# Side-chain changes in a nanobody against a FeoA-like domain

The target was a ferrous iron transporter FeoA-like domain-containing protein from Eubacteriales, possibly a single domain of it.

Target sequence: MNRPLSSIKKGSVVYIQNIESCSQCKHHLEEMGFIPGTPVEVCRCCNKGPLVVAIRGGKIMLGQEMARHIMVK

Starting nanobody: QVQLVESGGGLVQAGGSLRLSCAASGRTSSIEVMAWFRQAPGKEREFVAAVLRNGDTNYADSVKGRFTISRDNAKNTVFLQMNSLKPEDTAVYYCAANLTEILPLEGDRPDYWGQGTQVTVSS

Computed backbone of the complex, before any changes:
């Protein structure tokens, strides 16, 4: 069940699987904790505009285009 | 290499308005996110508002409806219109910029930020 982070509803906790088609950002995202097995909570989503997620105890705003490349289960 | 310079801070009475500006210089074509953070005395830095290159915005709940962020991509300038100001809005306001559509709101620091401008709201 491999879905983009951009499709996940507010309040869900999902787990990172991989980062696809984002070579310039992949290492930066991995350094911030977007690595396989890491739990992510979607704090704000939907209705256009950026997502806000909680990861490693911090909050990160992600543009929708960036979030489409982060695959979760 | 990006430099950020804030302006527009000052002393204002509660209920008043201020408009902050932040001019970016250097390699500004790479800036994807511009944002405002603030830090009140004795408190942690907190996120205020962000605007992406495409115009999408995000606001802290404490300022929604009162503050408006906007940017002029041609001038590499971001603005924060602050209305209905309250004493709890008193803080040093920092302009920030990131080169990707990623902005740490807590924990890590943005890629760039300025030296800040003081906003003081008196009752």
């Amino acid at each position: 069940m491999n879905r983009p982070l951009s499709s996940i509803k507010k309040g869900s906790v999902v787990y990172i699987q991989n980062i696809e088609s984002c070579s310039q950002c992949k290492h930066h995202l991995e350094e911030m904790g977007f690595i396989p097995g890491t739990p992510v909570e979607v704090c704000r989503c939907c209705n256009k505009g950026p997502l806000v997620v909680a990861i490693r105890g911090g909050k990160i705003m992600l543009g929708q285009e960036m979030a489409r490349h982060i695959m979760v289960k | 290499q990006v430099q950020l310079v804030e302006s527009g801070g000052g002393l204002v009475q509660a209920g008043g308005s201020l408009r902050l500006s932040c001019a970016a210089s250097g390699r500004t074509s790479s800036i994807e996110v511009m944002a405002w953070f603030r830090q009140a005395p004795g408190k942690e830095r907190e996120f205020v508002a962000a605007v992406l290159r495409n115009g999408d915005t995000n606001y802290a709940d404490s300022v929604k409806g009162r503050f408006t962020i906007s940017r002029d991509n041609a001038k590499n300038t971001v603005f924060l219109q602050m209305n209905s100001l309250k004493p709890e809005d008193t803080a040093v306001y920092y302009c920030a910029a990131n080169l990707t559509e990623i902005l740490p709101l807590e924990g890590d620091r943005p890629d760039y930020w300025g030296q800040g401008t003081q906003v003081t709201v008196s009752s």

Numbering runs sequentially along each chain, without antibody conventions. All structures and effects here were predicted by a model, and real binding may differ.

The nanobody's CDR3 lay along a target strand, with Glu101, Leu103, Leu105 and Glu106 making backbone hydrogen bonds to the target's Gly63, Met61 and Lys59. Its Ile102 rested against the target's Leu29, Met32, Leu62 and Met66. Val33 of CDR1 and Ala50, Leu52 and Asn58 of CDR2 gathered around the target's Met61. Each design was compared with the incumbent, the best so far.

## E101Q

E101Q, in CDR3, left computed binding about level. Like glutamate, glutamine lay against the target's Gly63 and kept the backbone hydrogen bond to it, while binder Ile102 gained contact with target His28. The charge appeared dispensable, but the incumbent stayed.

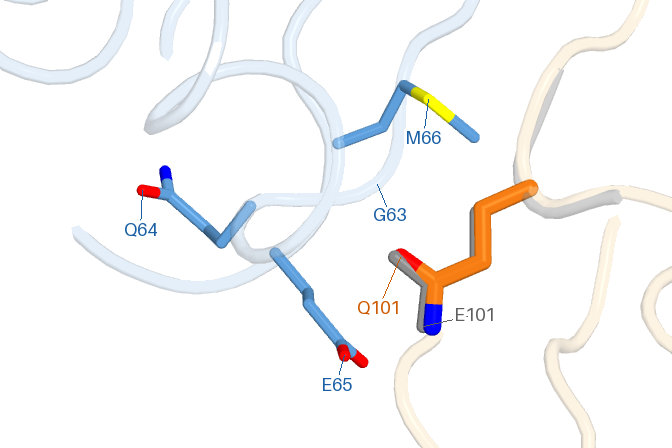
E101Q beside target Gly63 to Met66, with the old side chain gray, the new one orange and target residues blue. Throughout, dashed lines are the polar contacts of just the one model drawn; only those that persist from model to model count as bonds in the text.

## E101L

E101L was strongly disfavored by the calculation and dropped. Leucine kept the backbone bond but leaned on the target's Glu65 and Met66 instead of Gly63, and binder Glu106 lost its backbone bond to target Lys59. A branched, nonpolar group here may have shifted the loop.

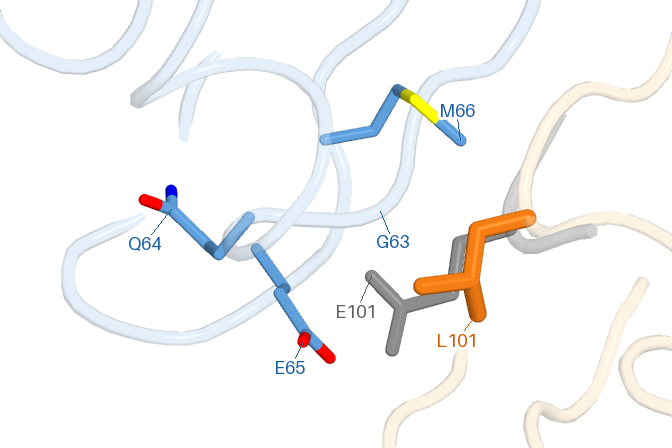
E101L with target Gly63, Gln64, Glu65 and Met66.

## E106R

With E106R, also in CDR3, computed binding went down, and Glu106 was retained. Glutamate had hydrogen-bonded to the target's Lys59 through the backbone and packed against it, whereas arginine only grazed it. Repulsion between positive charges was a plausible cause.

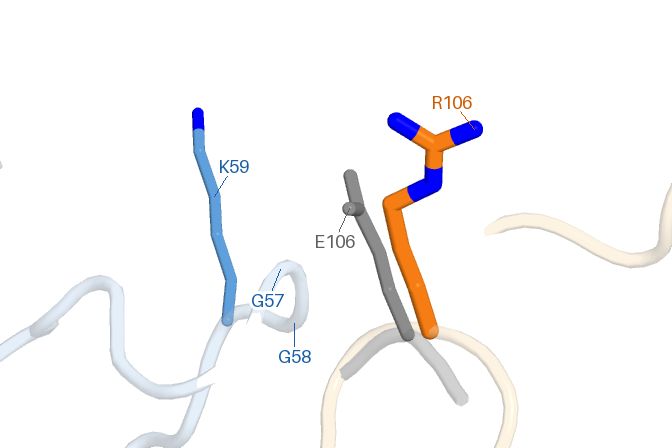
E106R with target Gly57, Gly58 and Lys59.

## N58L

N58L, in CDR2, was computed to be favorable and became the incumbent. Asparagine had hydrogen-bonded to the target's Arg44 and touched Met61. Leucine gave up that bond but packed against both residues and target Val52. The added nonpolar contact apparently outweighed the lost bond and binder Ala50's separation from Met61.

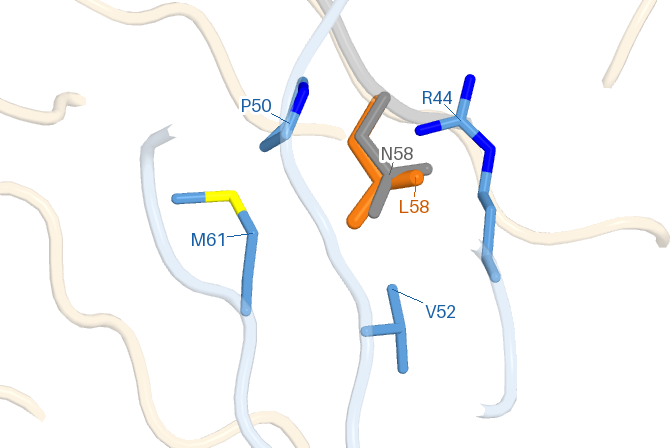
N58L with target Arg44, Pro50, Val52 and Met61.

## V33Y and E106W

Computed binding fell sharply when V33Y in CDR1 was combined with E106W, and neither was kept. Valine had contacted the target's Met61 and glutamate its Lys59. With both aromatic replacements the nanobody could not be placed reliably, and this design alone could not apportion the blame.

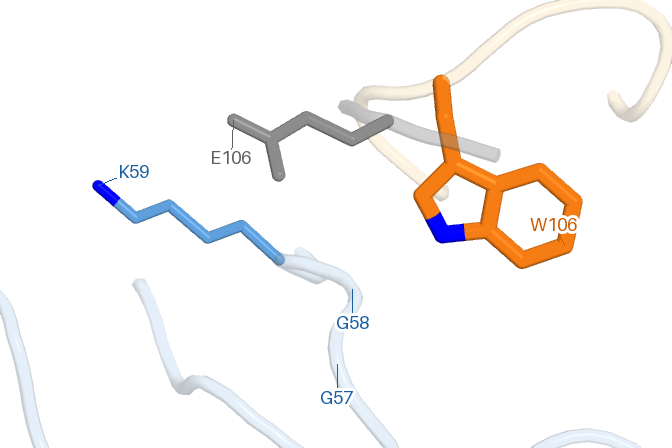
E106W with target Gly57, Gly58 and Lys59.

## E101H

The calculation disfavored E101H, so glutamate remained. Histidine preserved the backbone bond to the target's Gly63 but no longer packed against it. Together with the glutamine and leucine results, this suggested a preference for a flexible, polar side chain able to lie against the glycine.

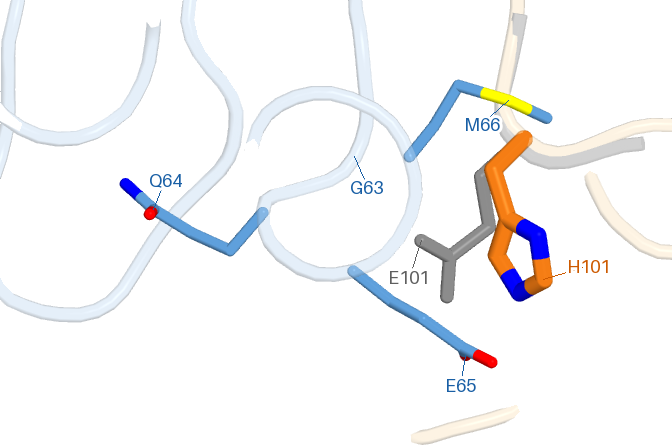
E101H with target Gly63, Gln64, Glu65 and Met66.

## D56S

D56S, in CDR2, made little difference to computed binding and was not adopted. Aspartate had rested on the target's Gly49, while serine merely brushed Lys48, Gly49 and Pro50; binder Ile102 again reached target His28. The aspartate's loop contact seemed to contribute little.

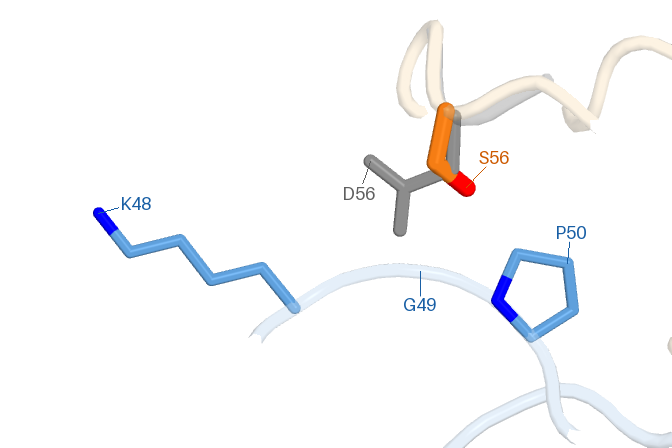
D56S with target Lys48, Gly49 and Pro50.

## R109D

The CDR3 charge reversal R109D was computed to be roughly neutral, leaving the incumbent in place. Neither side chain made lasting contact with the target, which probably explained the indifference.

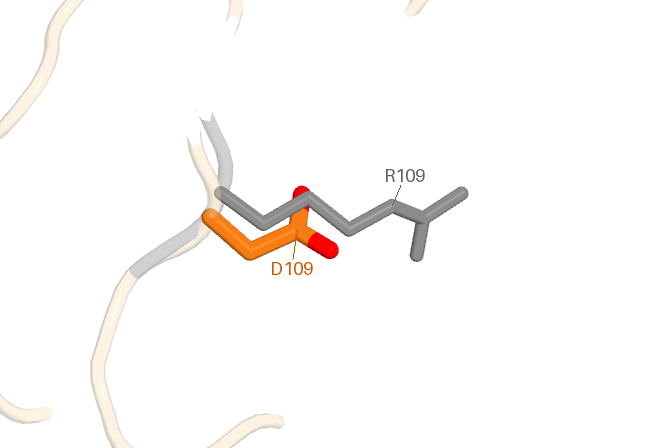
R109D, with no target residue near enough to be drawn.

## L105Y

L105Y, in CDR3, was computed to be highly unfavorable and was discarded. In the incumbent, leucine fitted against the target's Val52, Lys59, Ile60 and Met61. Tyrosine kept Val52 and Lys59, including the backbone bond, but lost Ile60 and Met61. Its long, flat ring presumably fitted this strand surface less well.

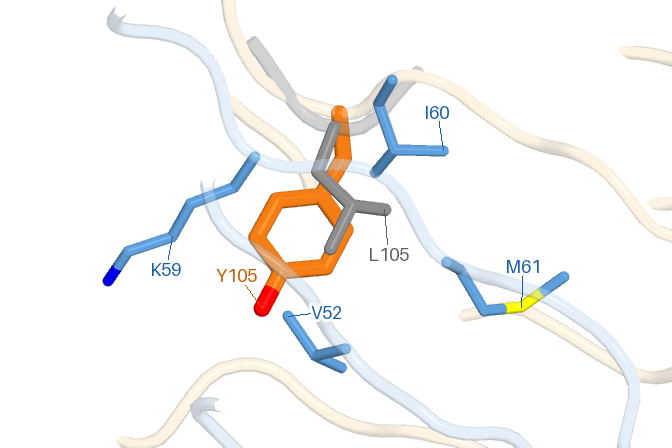
L105Y with target Val52, Lys59, Ile60 and Met61.

## V33I

Computed binding hardly moved with V33I, and valine stayed. Isoleucine met the target's Met61 as valine had, and binder Ala50 regained its contact there. The site seemed to accept one more carbon without rewarding it.

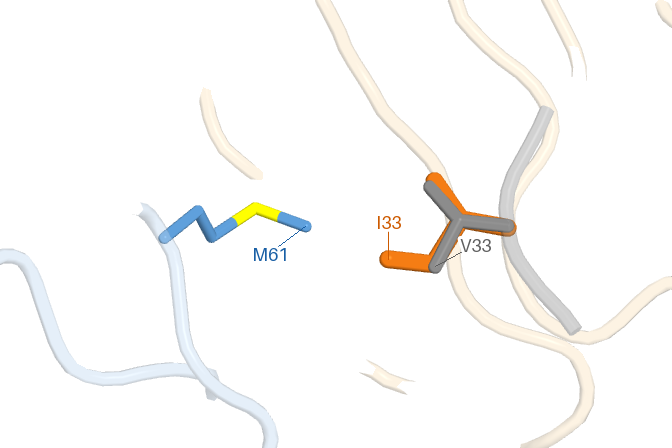
V33I with target Met61.

## T100S

The calculation rated T100S, in CDR3, about equal to the incumbent, which was retained. Threonine had only skimmed the target's Met66, and serine skimmed Met66 and His28, while binder Ile102 picked up His28. Threonine's methyl group appeared to matter little.

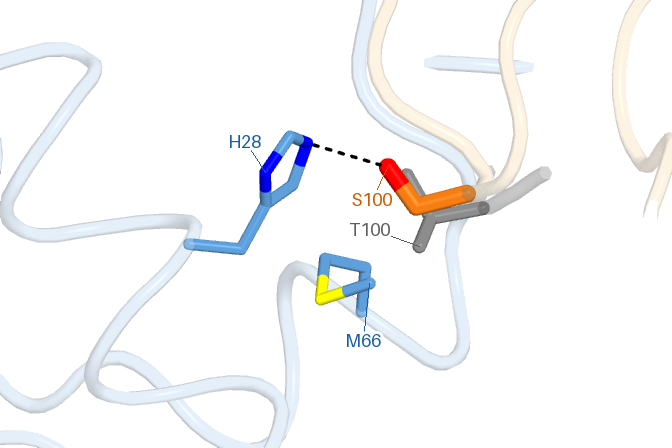
T100S with target His28 and Met66.

## V33Y

V33Y alone sent computed binding far down and was rejected. Where valine had sat against the target's Met61, tyrosine left no dependable arrangement of the complex, probably because its ring crowded the site. It was therefore sufficient to explain the earlier result with E106W, whose own effect remained unknown.

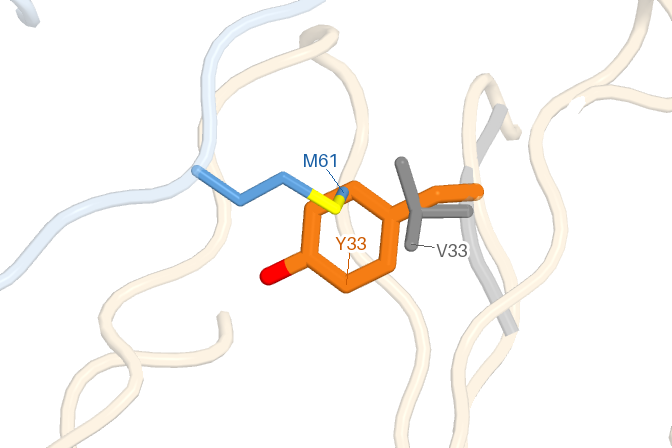
V33Y with target Met61.

## L52V and E106R

Pairing L52V in CDR2 with E106R was computed to be unfavorable, and both were set aside. The shorter valine nearly lost leucine's contact with the target's Met61. Arginine this time kept the backbone bond to target Lys59 but did not pack against it. Since E106R had already been disfavored alone, no separate cost could be assigned to L52V.

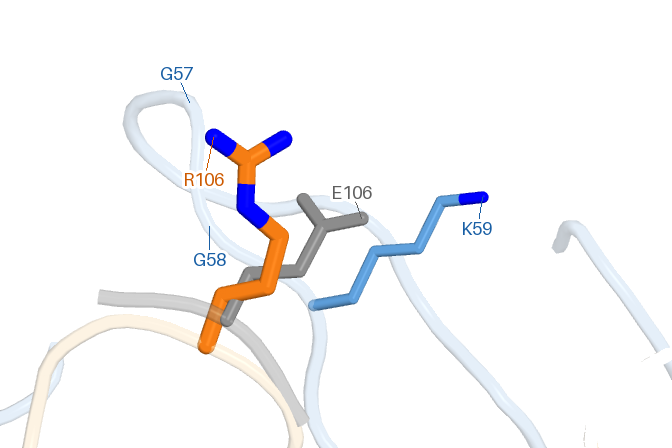
E106R with target Gly57, Gly58 and Lys59.

## P104S

With P104S, in CDR3, computed binding went up, giving a new incumbent. Proline had leaned on the target's Met32, whereas serine only lightly touched Met32, Lys59 and Ile60. Binder Leu105 lost target Ile60, and binder Glu106 exchanged its earlier Lys59 contacts for packing on target Gly58 and a side-chain hydrogen bond to the Lys59 backbone. Serine's own contacts did not explain the gain; removing proline's constraint may have let the loop settle differently.

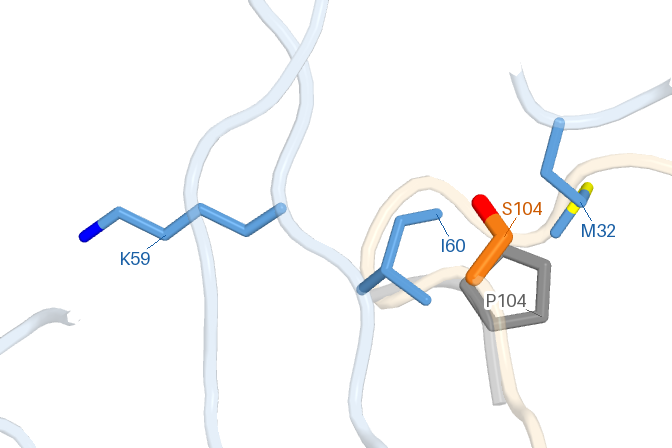
P104S with target Met32, Lys59 and Ile60.

## L99R and T100D

The CDR3 pair L99R and T100D was favored by the calculation and carried forward. Neither leucine nor arginine at position 99 held any persistent target contact. Thr100 by now hydrogen-bonded to the target's His28, and aspartate kept such a bond while also packing against the histidine. A carboxylate is a good partner for histidine, but the credit could not be divided between the changes.

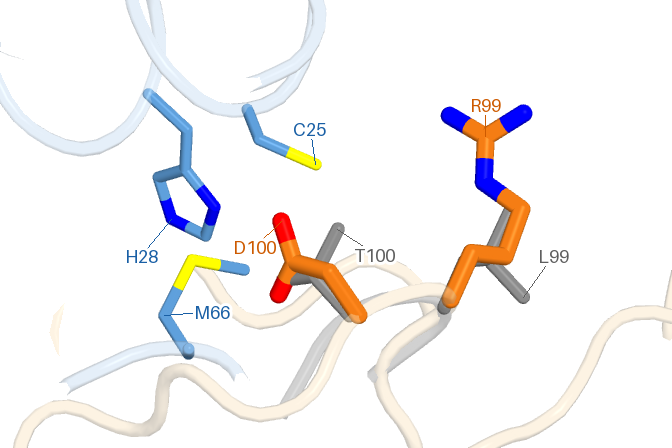
T100D and L99R with target Cys25, His28 and Met66.

## E106S

E106S left computed binding essentially unchanged and was not taken up. Serine lost glutamate's packing on the target's Gly58 and its bond to the Lys59 backbone, making only glancing contact with Lys59. Arginine's earlier penalty thus more likely reflected its charge or bulk than the missing acid, although the incumbent had since changed.

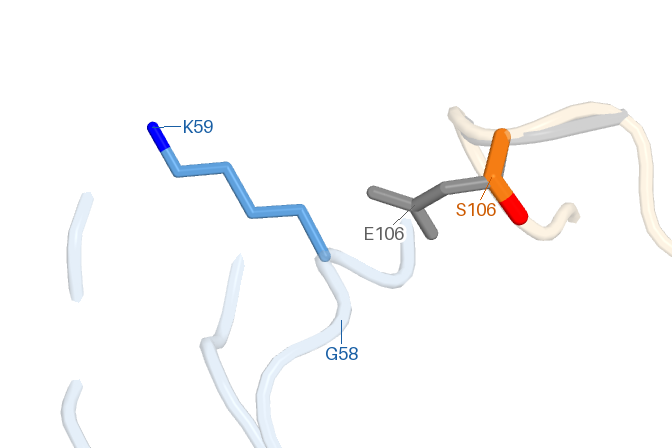
E106S with target Gly58 and Lys59.

## The resulting design and the target's preferences

The best design carried N58L, L99R, T100D and P104S. Its computed binding was far above that of the start, and its interface was predicted with confidence.

Final sequence: QVQLVESGGGLVQAGGSLRLSCAASGRTSSIEVMAWFRQAPGKEREFVAAVLRNGDTLYADSVKGRFTISRDNAKNTVFLQMNSLKPEDTAVYYCAANRDEILSLEGDRPDYWGQGTQVTVSS

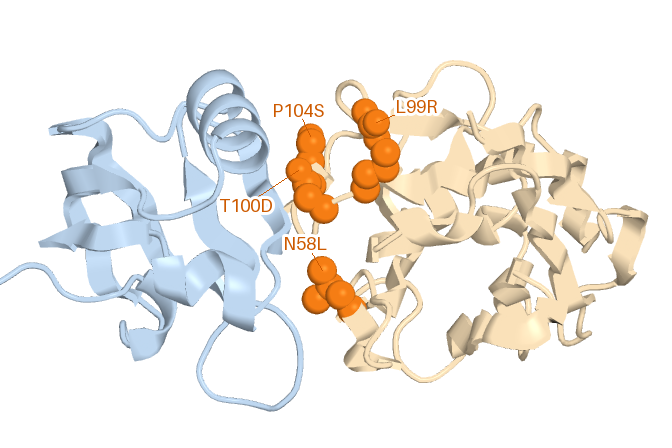
The final complex, with the target pale blue, the binder pale orange and side chains differing from the start as orange spheres.

The predictions favored a binder whose positions 101, 103 and 105 paired through the backbone with the target's Gly63, Met61 and Lys59. Binder Ile102 covered the target's His28, Leu29, Leu62 and Met66, though neither it nor Leu103 was varied. Around the target's Met61 and Val52, aliphatic side chains were preferred: valine or isoleucine at binder position 33 and leucine at 58 and 105, alongside the original Leu52.

Elsewhere in CDR3, the calculation favored glutamate or glutamine at 101, serine over proline at 104, and aspartate at 100 facing the target's His28, tested only with Arg99. Binder positions 56 and 109 tolerated the changes tried, and 106 accepted glutamate or serine. The predictions argued against tyrosine at 33 or 105, leucine or histidine at 101, and arginine at 106 beside the target's Lys59.